# A nanobody against dephospho-CoA kinase

The target is dephospho-CoA kinase from the Terrabacteria group: MGIVIGLTGGIASGKSTVSDLFKEYNIPVVDADIVAREVVEPGEPALAGIVDAFGSDILLPDGSLDRQKLGGIIFQDQEKREILNGIVHPVVRERMTADRDRLKTGHPAVVLDIPLLFEGSQLHLVDKVVVVNVDPRIQLERLMQRNKLTEQEALDRINSQMSLADKASRADAVIDNNGSRDETRVQLEKLLLKWNIKEEA

The starting nanobody is: EVQLLESGGGEVQPGGSLRLSCAASGFSVGSDPMSWYRQAPGKQREWVSHIIPEGIIEYAESVKGRFTISRDNAKNTLYLQMSSLRAEDTAVYYCARVIEDIYDSFLVWGQGTLVTVKP

The two are predicted to dock like this:
């Protein structure tokens, strides 16, 4: 049975870089954001549930979910947000857990890529936690450029999450993503050797 | 509209106790992960404790054994019982709710309540 690794970081820390690196070592990654989109695709039971609760007007002509229209509805109505979450959360959790359990039988490790692993208190799903860390100045700079935010707007978003310092202090391992992709890769490779996921050549 | 309202802060002597409350509205406190954070003057906001719908509770090492998080679903209220208070516990304490949906994942904060532990 493979080890289950929870992968997380902070806003603009570059967690996706580390996620891609895991895949280069043939370690499967179950991405929470991808699962959340998949469970509401046409033909999925959760989409049918959403249509039952909100009406067919939340569908685009091709049968896919009109995410902008539904977003507008739930933004202004907390009760409807609760209804939507009640439909979607169980399905996302079930699929993530099923994929985790299936993949751990065939691989030395499986990564669960969960943005709010700590804030959402999902630590019980994993065996080890890896935090992708970046210096506060670099995090701020990256967020400002990516989202075209002022310094204060970016700080407000950073400060709306658990700090990287808190996350790093609770992690089983920290990957520093301040430098080049190769510098990040070397750290990951050392970690895979330390945890006996990868054998020495 | 106010979703989270903290109360129960005040001044206390070292070794004293306080009970903080966080009244929730617009959602059930038992339905989402709920947390306490604190922010001392000039410092970053730091995590204190959380409780999840499944009932799992965790504490920051600095408060473990002194603080107790709990919730009362009938009153829709989250609590933080603080005892053996120290000067370093002086901070504004915030209640936080985790929201996850198909659009976004983020924290919703209350306005905070001040706890002052006299030197």
């Amino acid at each position: 049975m493979g080890i289950v690794i929870g992968l997380t970081g902070g806003i603009a820390s570059g967690k996706s870089t580390v996620s891609d690196l895991f895949k280069e070592y043939n370690i499967p990654v179950v991405d929470a954001d991808i699962v959340a989109r998949e469970v509401v695709e046409p033909g999925e039971p959760a989409l049918a549930g959403i249509v039952d609760a909100f009406g067919s007007d939340i569908l685009l002509p091709d049968g896919s979910l009109d995410r902008q229209k539904l977003g507008g509805i739930i933004f202004q109505d907390q009760e409807k947000r609760e209804i939507l979450n009640g439909i979607v959360h169980p399905v996302v959790r079930e699929r993530m857990t099923a994929d985790r359990d299936r993949l751990k039988t065939g691989h030395p490790a499986v990564v669960l890529d969960i943005p709010l692993l700590f804030e959402g208190s999902q630590l019980h799903l994993v065996d080890k936690v890896v935090v992708v860390n970046v210096d506060p100045r670099i995090q701020l700079e990256r967020l400002m450029q990516r989202n075209k935010l002022t310094e204060q707007e970016a700080l407000d978003r950073i400060n709306s999450q658990m700090s990287l310092a808190d996350k790093a202090s609770r992690a089983d391992a920290v990957i520093d993503n301040n430098g080049s992709r190769d510098e990040t890769r070397v750290q990951l490779e050392k970690l895979l050797l330390k945890w006996n996921i990868k054998e020495e050549a | 509209e106010v979703q989270l309202l903290e109360s129960g802060g005040g001044e206390v002597q070292p070794g004293g106790s306080l009970r903080l409350s966080c009244a929730a509205s617009g959602f059930s406190v038992g339905s989402d992960p709920m947390s306490w954070y604190r922010q001392a003057p000039g410092k970053q906001r730091e995590w204190v404790s959380h409780i999840i719908p499944e009932g799992i509770i965790e504490y920051a090492e600095s408060v473990k054994g002194r603080f107790t998080i709990s919730r009362d679903n009938a009153k829709n209220t989250l609590y933080l019982q603080m005892s053996s208070l120290r000067a370093e516990d002086t901070a504004v304490y915030y209640c936080a709710r985790v929201i996850e949906d198909i659009y976004d994942s983020f924290l919703v904060w209350g306005q905070g309540t001040l706890v002052t532990v006299k030197p």

Every structure and binding outcome here is a prediction drawn from a modelled interface, not a measurement.

## CDR2 and CDR3 contacts

Does I52L, at a CDR2 isoleucine that rests against target S121, make the nanobody bind better? No, it is predicted to bind worse than the start, which remains the working design. The mutant cannot be placed reliably on the target. Leucine is the same size but branches farther from the backbone, so shape may matter here.

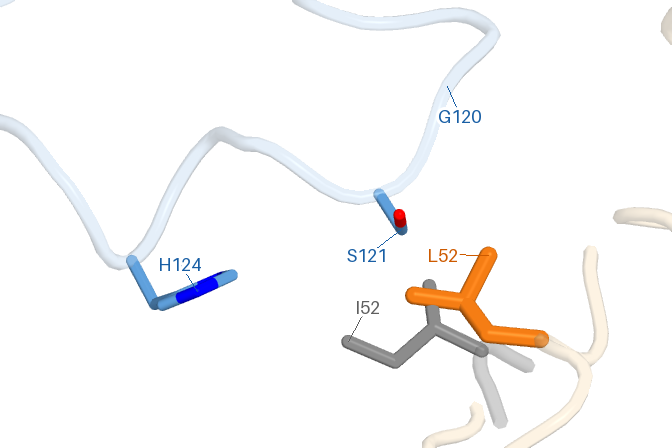
I52L beside target G120, S121 and H124, with the old side chain in gray, the new one in orange and target residues in blue. Dashes in these pictures mark polar contacts in a single prediction; the description keeps to bonds found in a majority of the models.

Binder Y103 in CDR3 lies against target R67, L70, G71 and I74 and hydrogen-bonds to the backbone of R67 and G71. Is binding better after Y103L, or not? Not better: the prediction is about unchanged, and tyrosine stays. Leucine may supply enough nonpolar surface for this helix, but the mutant's placement is too uncertain to tell.

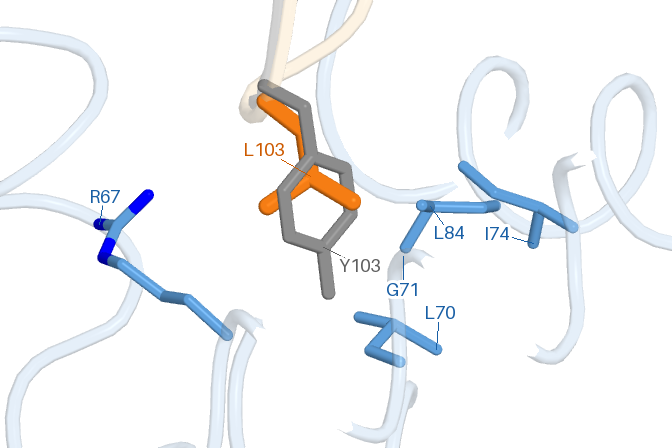
Y103L among target R67, L70, G71, I74 and L84.

Will the target be bound less tightly after S28Y/R97Y, which replaces a CDR1 serine with no lasting contact and a CDR3 arginine salt-bridged to target E82? Yes, less tightly, by prediction. No dependable structure emerges. Losing the charge pair is a plausible cost, though it cannot be separated from the added bulk at binder position 28.

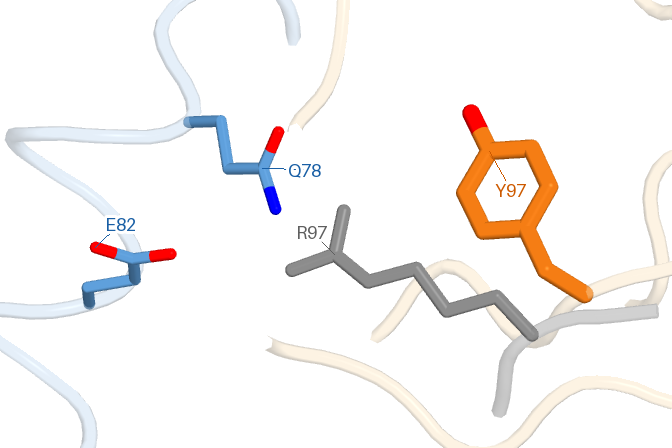
R97Y near target Q78 and E82.

Binder H50 in CDR2 touches target S121 and hydrogen-bonds to it. Does H50Q improve binding? No, predicted binding goes down. The new contacts are uncertain, but flexible glutamine may hold its polar groups in place less well than the compact histidine ring.

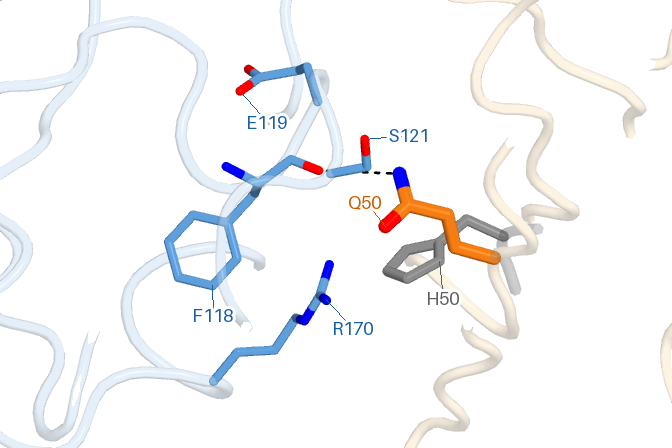
H50Q with target F118, E119, S121 and R170.

Binder I102 in CDR3 nestles against target R67, L84 and V88, with a backbone hydrogen bond to R67. Is binding better after I102W? It is predicted to be worse, so the start is still the working design. The model settles on no clear arrangement, and tryptophan may simply be too large for this recess.

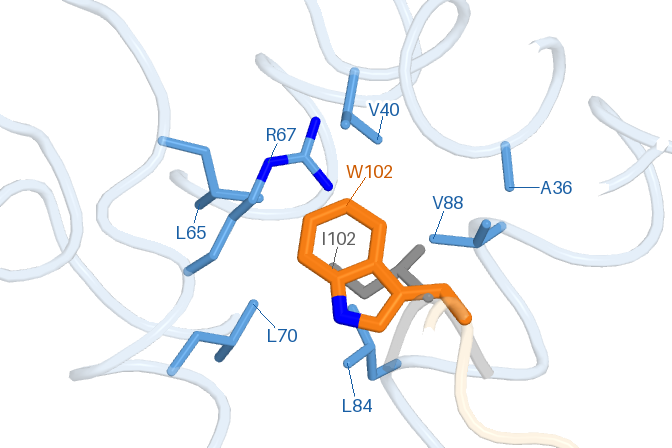
I102W amid target residues including V40, R67, L84 and V88.

## CDR2 beside target H124 and R170

Will the target be held less tightly after I56R, at a CDR2 isoleucine that leans on target H124? No, far more tightly in the prediction, and this mutant becomes the working design. R56 still lies against H124, whose polar ring may suit a long side chain with a charged tip.

The gain may also come from wider shifts. Binder S28 and H50 gain hydrogen bonds to target E82 and the F118 backbone respectively, and binder Q44 meets target S163. Meanwhile, binder E58 loses its salt bridge to target R170, and CDR3 gives up some packing.

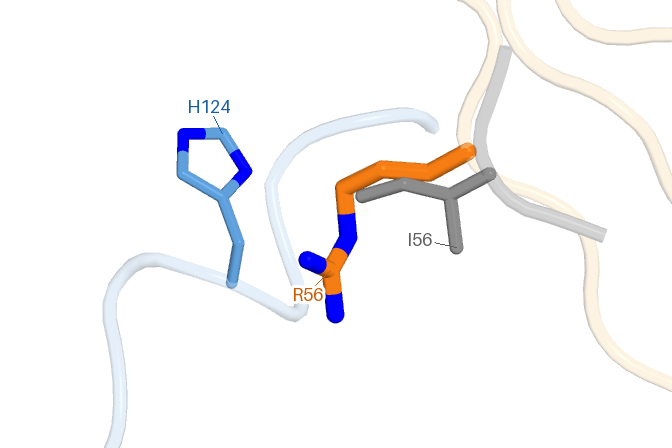
I56R next to target H124.

Does E58S help, now that this CDR2 glutamate only grazes target R170? No, binding is expected to weaken. Serine makes no consistent contact, which suggests that the glutamate offers some attraction to the arginine even without a salt bridge.

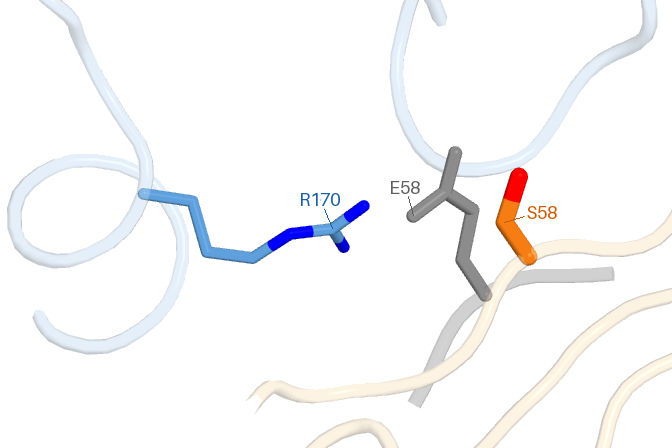
E58S near target R170.

## CDR3 and its neighbouring loops

In CDR3, V98 sits against target E119, while Y103 keeps its backbone hydrogen bonds and packing on the target helix around G71. Is binding better after V98K/Y103E, or not? It is predicted to be far worse, and the mutant has no trustworthy bound structure. Both edits put charges at packed positions, where shedding water is probably costly, but neither can be singled out.

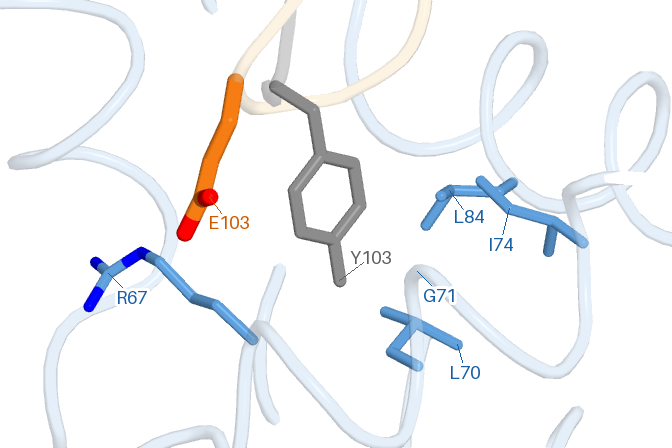
Y103E facing target R67, L70, G71, I74 and L84.

Will binding loosen after S28T/V98A/Y103F, which alters those same CDR3 residues and a serine with a backbone hydrogen bond to target E82? Yes, the model has it loosening. T28 keeps that bond, A98 only brushes target L116, E119 and G120, and F103 packs along the helix without hydrogen-bonding to it. Either the reduced packing or the missing hydroxyl could contribute.

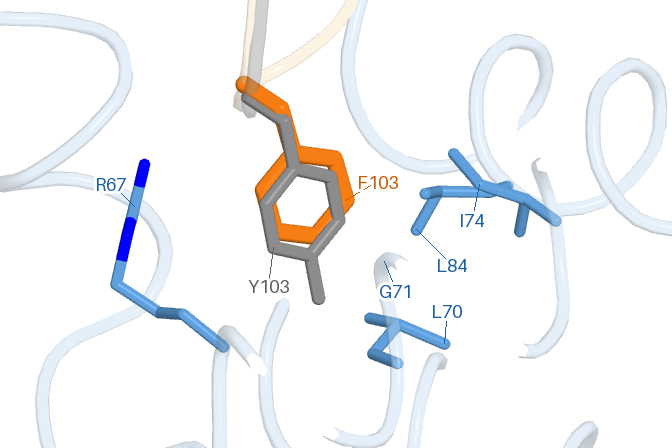
Y103F against target R67, L70, G71, I74 and L84.

Does D104E, at a CDR3 aspartate with no stable target contact, make the nanobody bind better? Yes, predicted binding goes up, and the edit joins I56R in the working design. Glutamate carries the same charge with a longer reach, but it finds no steady partner either, so the contacts do not explain the gain.

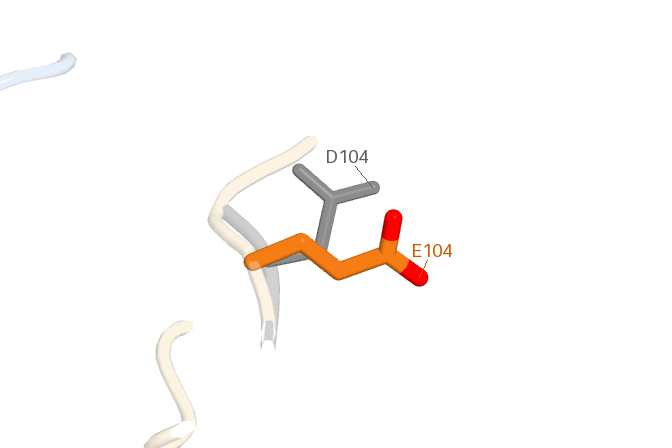
D104E, with no target residue close enough to be drawn.

Binder E58 still only skims target R170. With E104 in place, is binding better after E58S? No, it is again computed to be worse. Serine stays at the fringe of R170 and binder V2 reaches target Q78, but binder W47 loses packing on target D166, and binder H50 its bond to the target F118 backbone. In this setting, the glutamate may help position its neighbours.

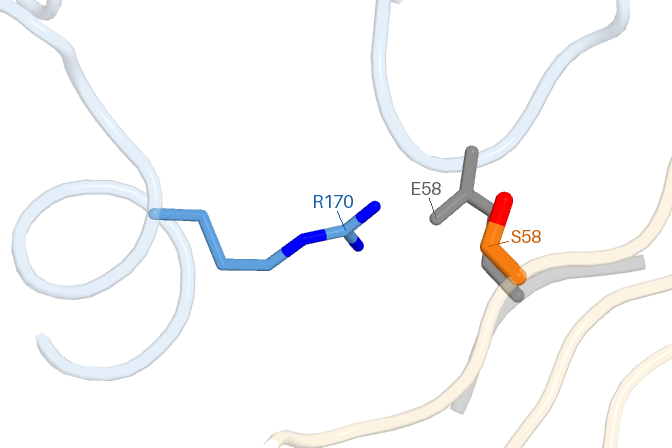
E58S alongside target R170.

Binder R56 rests on target H124, binder E100 has a backbone hydrogen bond to target H89, and binder Y103 bonds to the helix around target G71. Will the target be bound less tightly after R56N/E100D/Y103F? Yes, far less tightly, according to the model. N56 loses contact with the target, and F103 packs without the hydrogen bonds, while D100 keeps its bond and touches target L116. The losses at 56 and 103 are the likelier causes, though no edit is isolated.

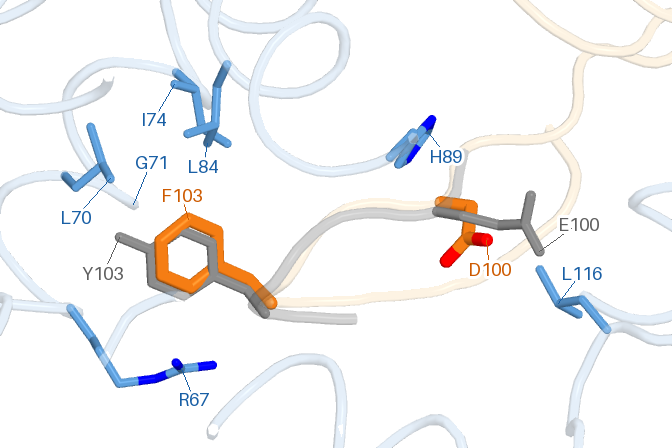
Y103F and E100D with target residues including R67, G71, I74, H89 and L116.

Does F106K, at a CDR3 phenylalanine in only glancing contact with target R81 and L116, improve binding? No, predicted binding stays about the same, and the edit is set aside. Lysine just reaches L116, while binder E104 gains a salt bridge to target R81 and binder Y103 meets target F75. The ring at 106 appears dispensable.

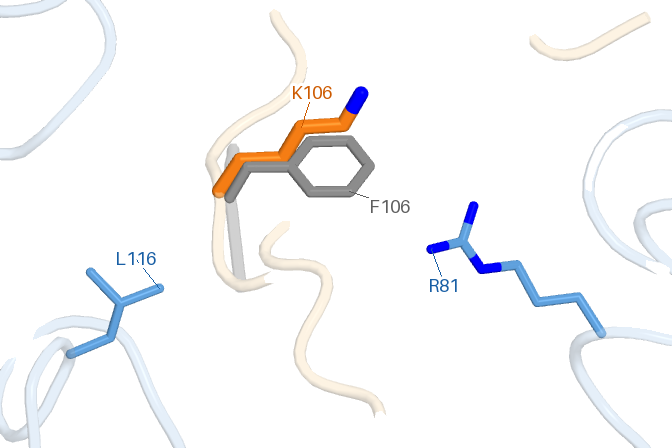
F106K near target R81 and L116.

Is binding better after V98A alone, which trims the valine lying against target E119? No, it is predicted to be far worse. With no reliable placement, the cause is unclear, although the valine may help support CDR3 in this version of the binder.

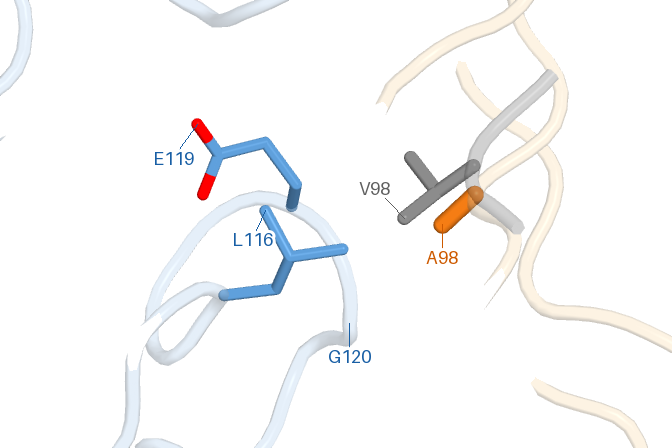
V98A beside target L116, E119 and G120.

Binder I102 now touches target R67 and V88 and keeps its backbone bond to R67. Will the hold weaken after I102M? No, it is modelled as about equally tight, and isoleucine stays. Methionine preserves the bond and shifts its packing to target L84, while binder L107 takes over from W109 at target S160. A flexible nonpolar chain seems to fit where bulky tryptophan may not.

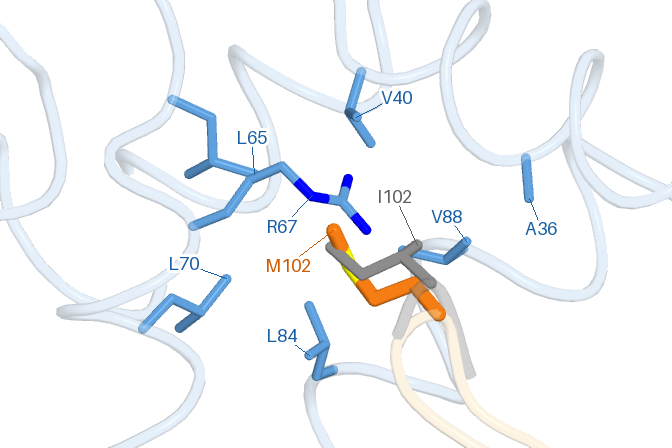
I102M amid target residues including R67, L70, L84 and V88.

## CDR1 together with the other loops

G26 in CDR1 scarcely reaches target Q78 and E79. Binder E58 is similarly marginal at target R170, as is binder F106 at target R81 and L116. Does G26Y/E58S/F106K make the nanobody bind better? Yes, computed binding rises, and all three edits enter the working design.

Y26 settles against target Q78 and binder I102 reaches target V40, although K106 sits near the like charge of R81 and S58 still hardly meets R170. Added packing may help, but G26Y is not tested alone, and the other edits may behave differently in combination.

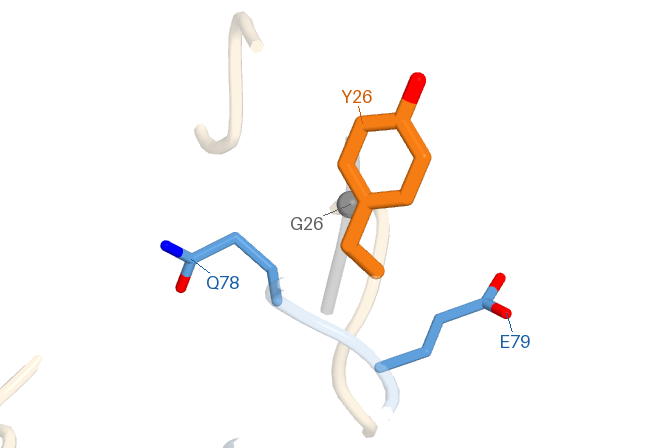
G26Y next to target Q78 and E79.

Is binding better after Y26G/V98A, which removes the tyrosine resting on target Q78 and shortens the valine against target E119? Better, yes, in the prediction, and this mutant becomes the working design. G26 returns to faint contact, while A98 stays packed against E119. Binder E100 now touches target L116, binder L107 pairs its backbone with that of target S160, and binder I102 loses some packing.

This mutant differs from the earlier V98A mutant only by E58S/F106K. That pair may let CDR3 settle in a way that accommodates alanine.

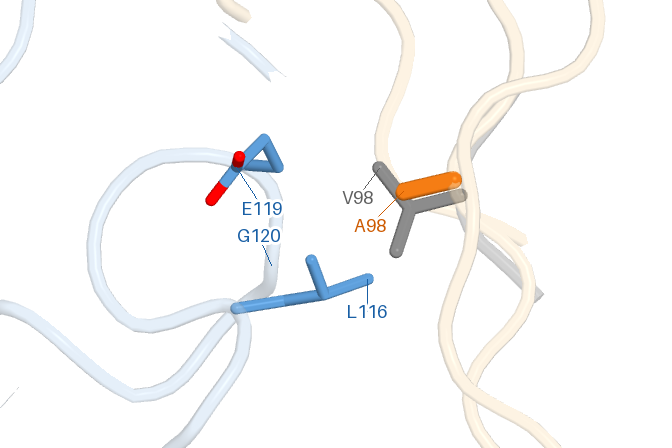
V98A with target L116, E119 and G120.

P33 in CDR1 lies on target G120, and binder E100 touches target L116 and has a backbone bond to target H89. Will the target be bound less tightly after P33N/E100K? Yes, the predicted hold is far weaker, and neither edit is kept. The bound arrangement is uncertain. Losing proline's rigidity, reversing the charge at 100, or both could be responsible.

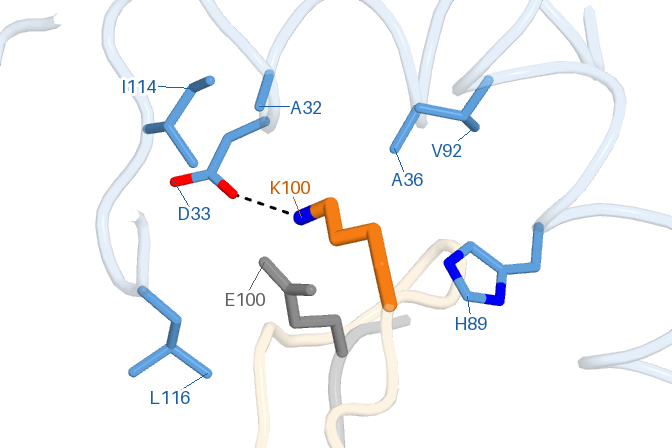
E100K among target residues including D33, H89, V92 and L116.

## The interface as a whole

The best design in the series carries I56R/E58S/V98A/D104E/F106K and is predicted, with a confidently modelled interface, to bind far better than the start: EVQLLESGGGEVQPGGSLRLSCAASGFSVGSDPMSWYRQAPGKQREWVSHIIPEGRISYAESVKGRFTISRDNAKNTLYLQMSSLRAEDTAVYYCARAIEDIYESKLVWGQGTLVTVKP

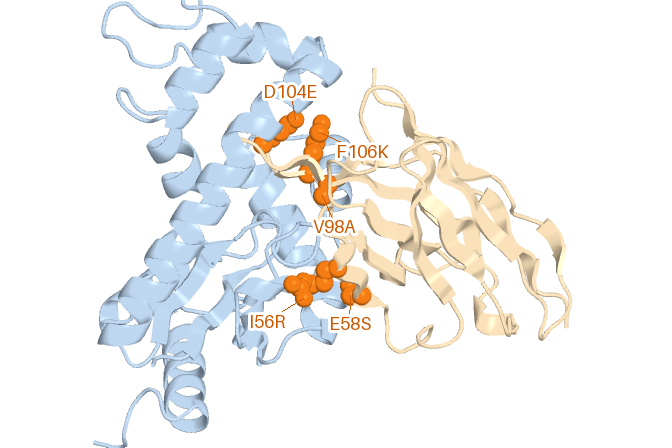
The final complex, with the target in pale blue, the binder in pale orange and side chains that differ from the start as orange spheres.

What does this target want from a binder? The predictions favor a CDR3 that combines packing with complementary charge. Binder Y103 lies along the target helix from R67 to F75, with leucine a less certain alternative, while acidic D101 and E104 pair with target R81. Binder position 102 suits a medium-sized nonpolar side chain, and position 98 a small one, with the choice of valine or alanine depending on positions 58 and 106.

In CDR2, the predictions favor arginine at 56 against target H124, and histidine at 50 and isoleucine at 52 by the target's E119–S121 loop. Binder E54 pairs with target R93, and framework Y37 and W47 cover target M162, though no mutant tests these.

The predictions argue against tryptophan at binder position 102 and against E58S on its own. They also disfavor combinations that put charges at 98 and 103, remove the Y103 hydroxyl, replace R97, or change P33 while reversing the charge at 100, although each edit's share in those losses is unresolved.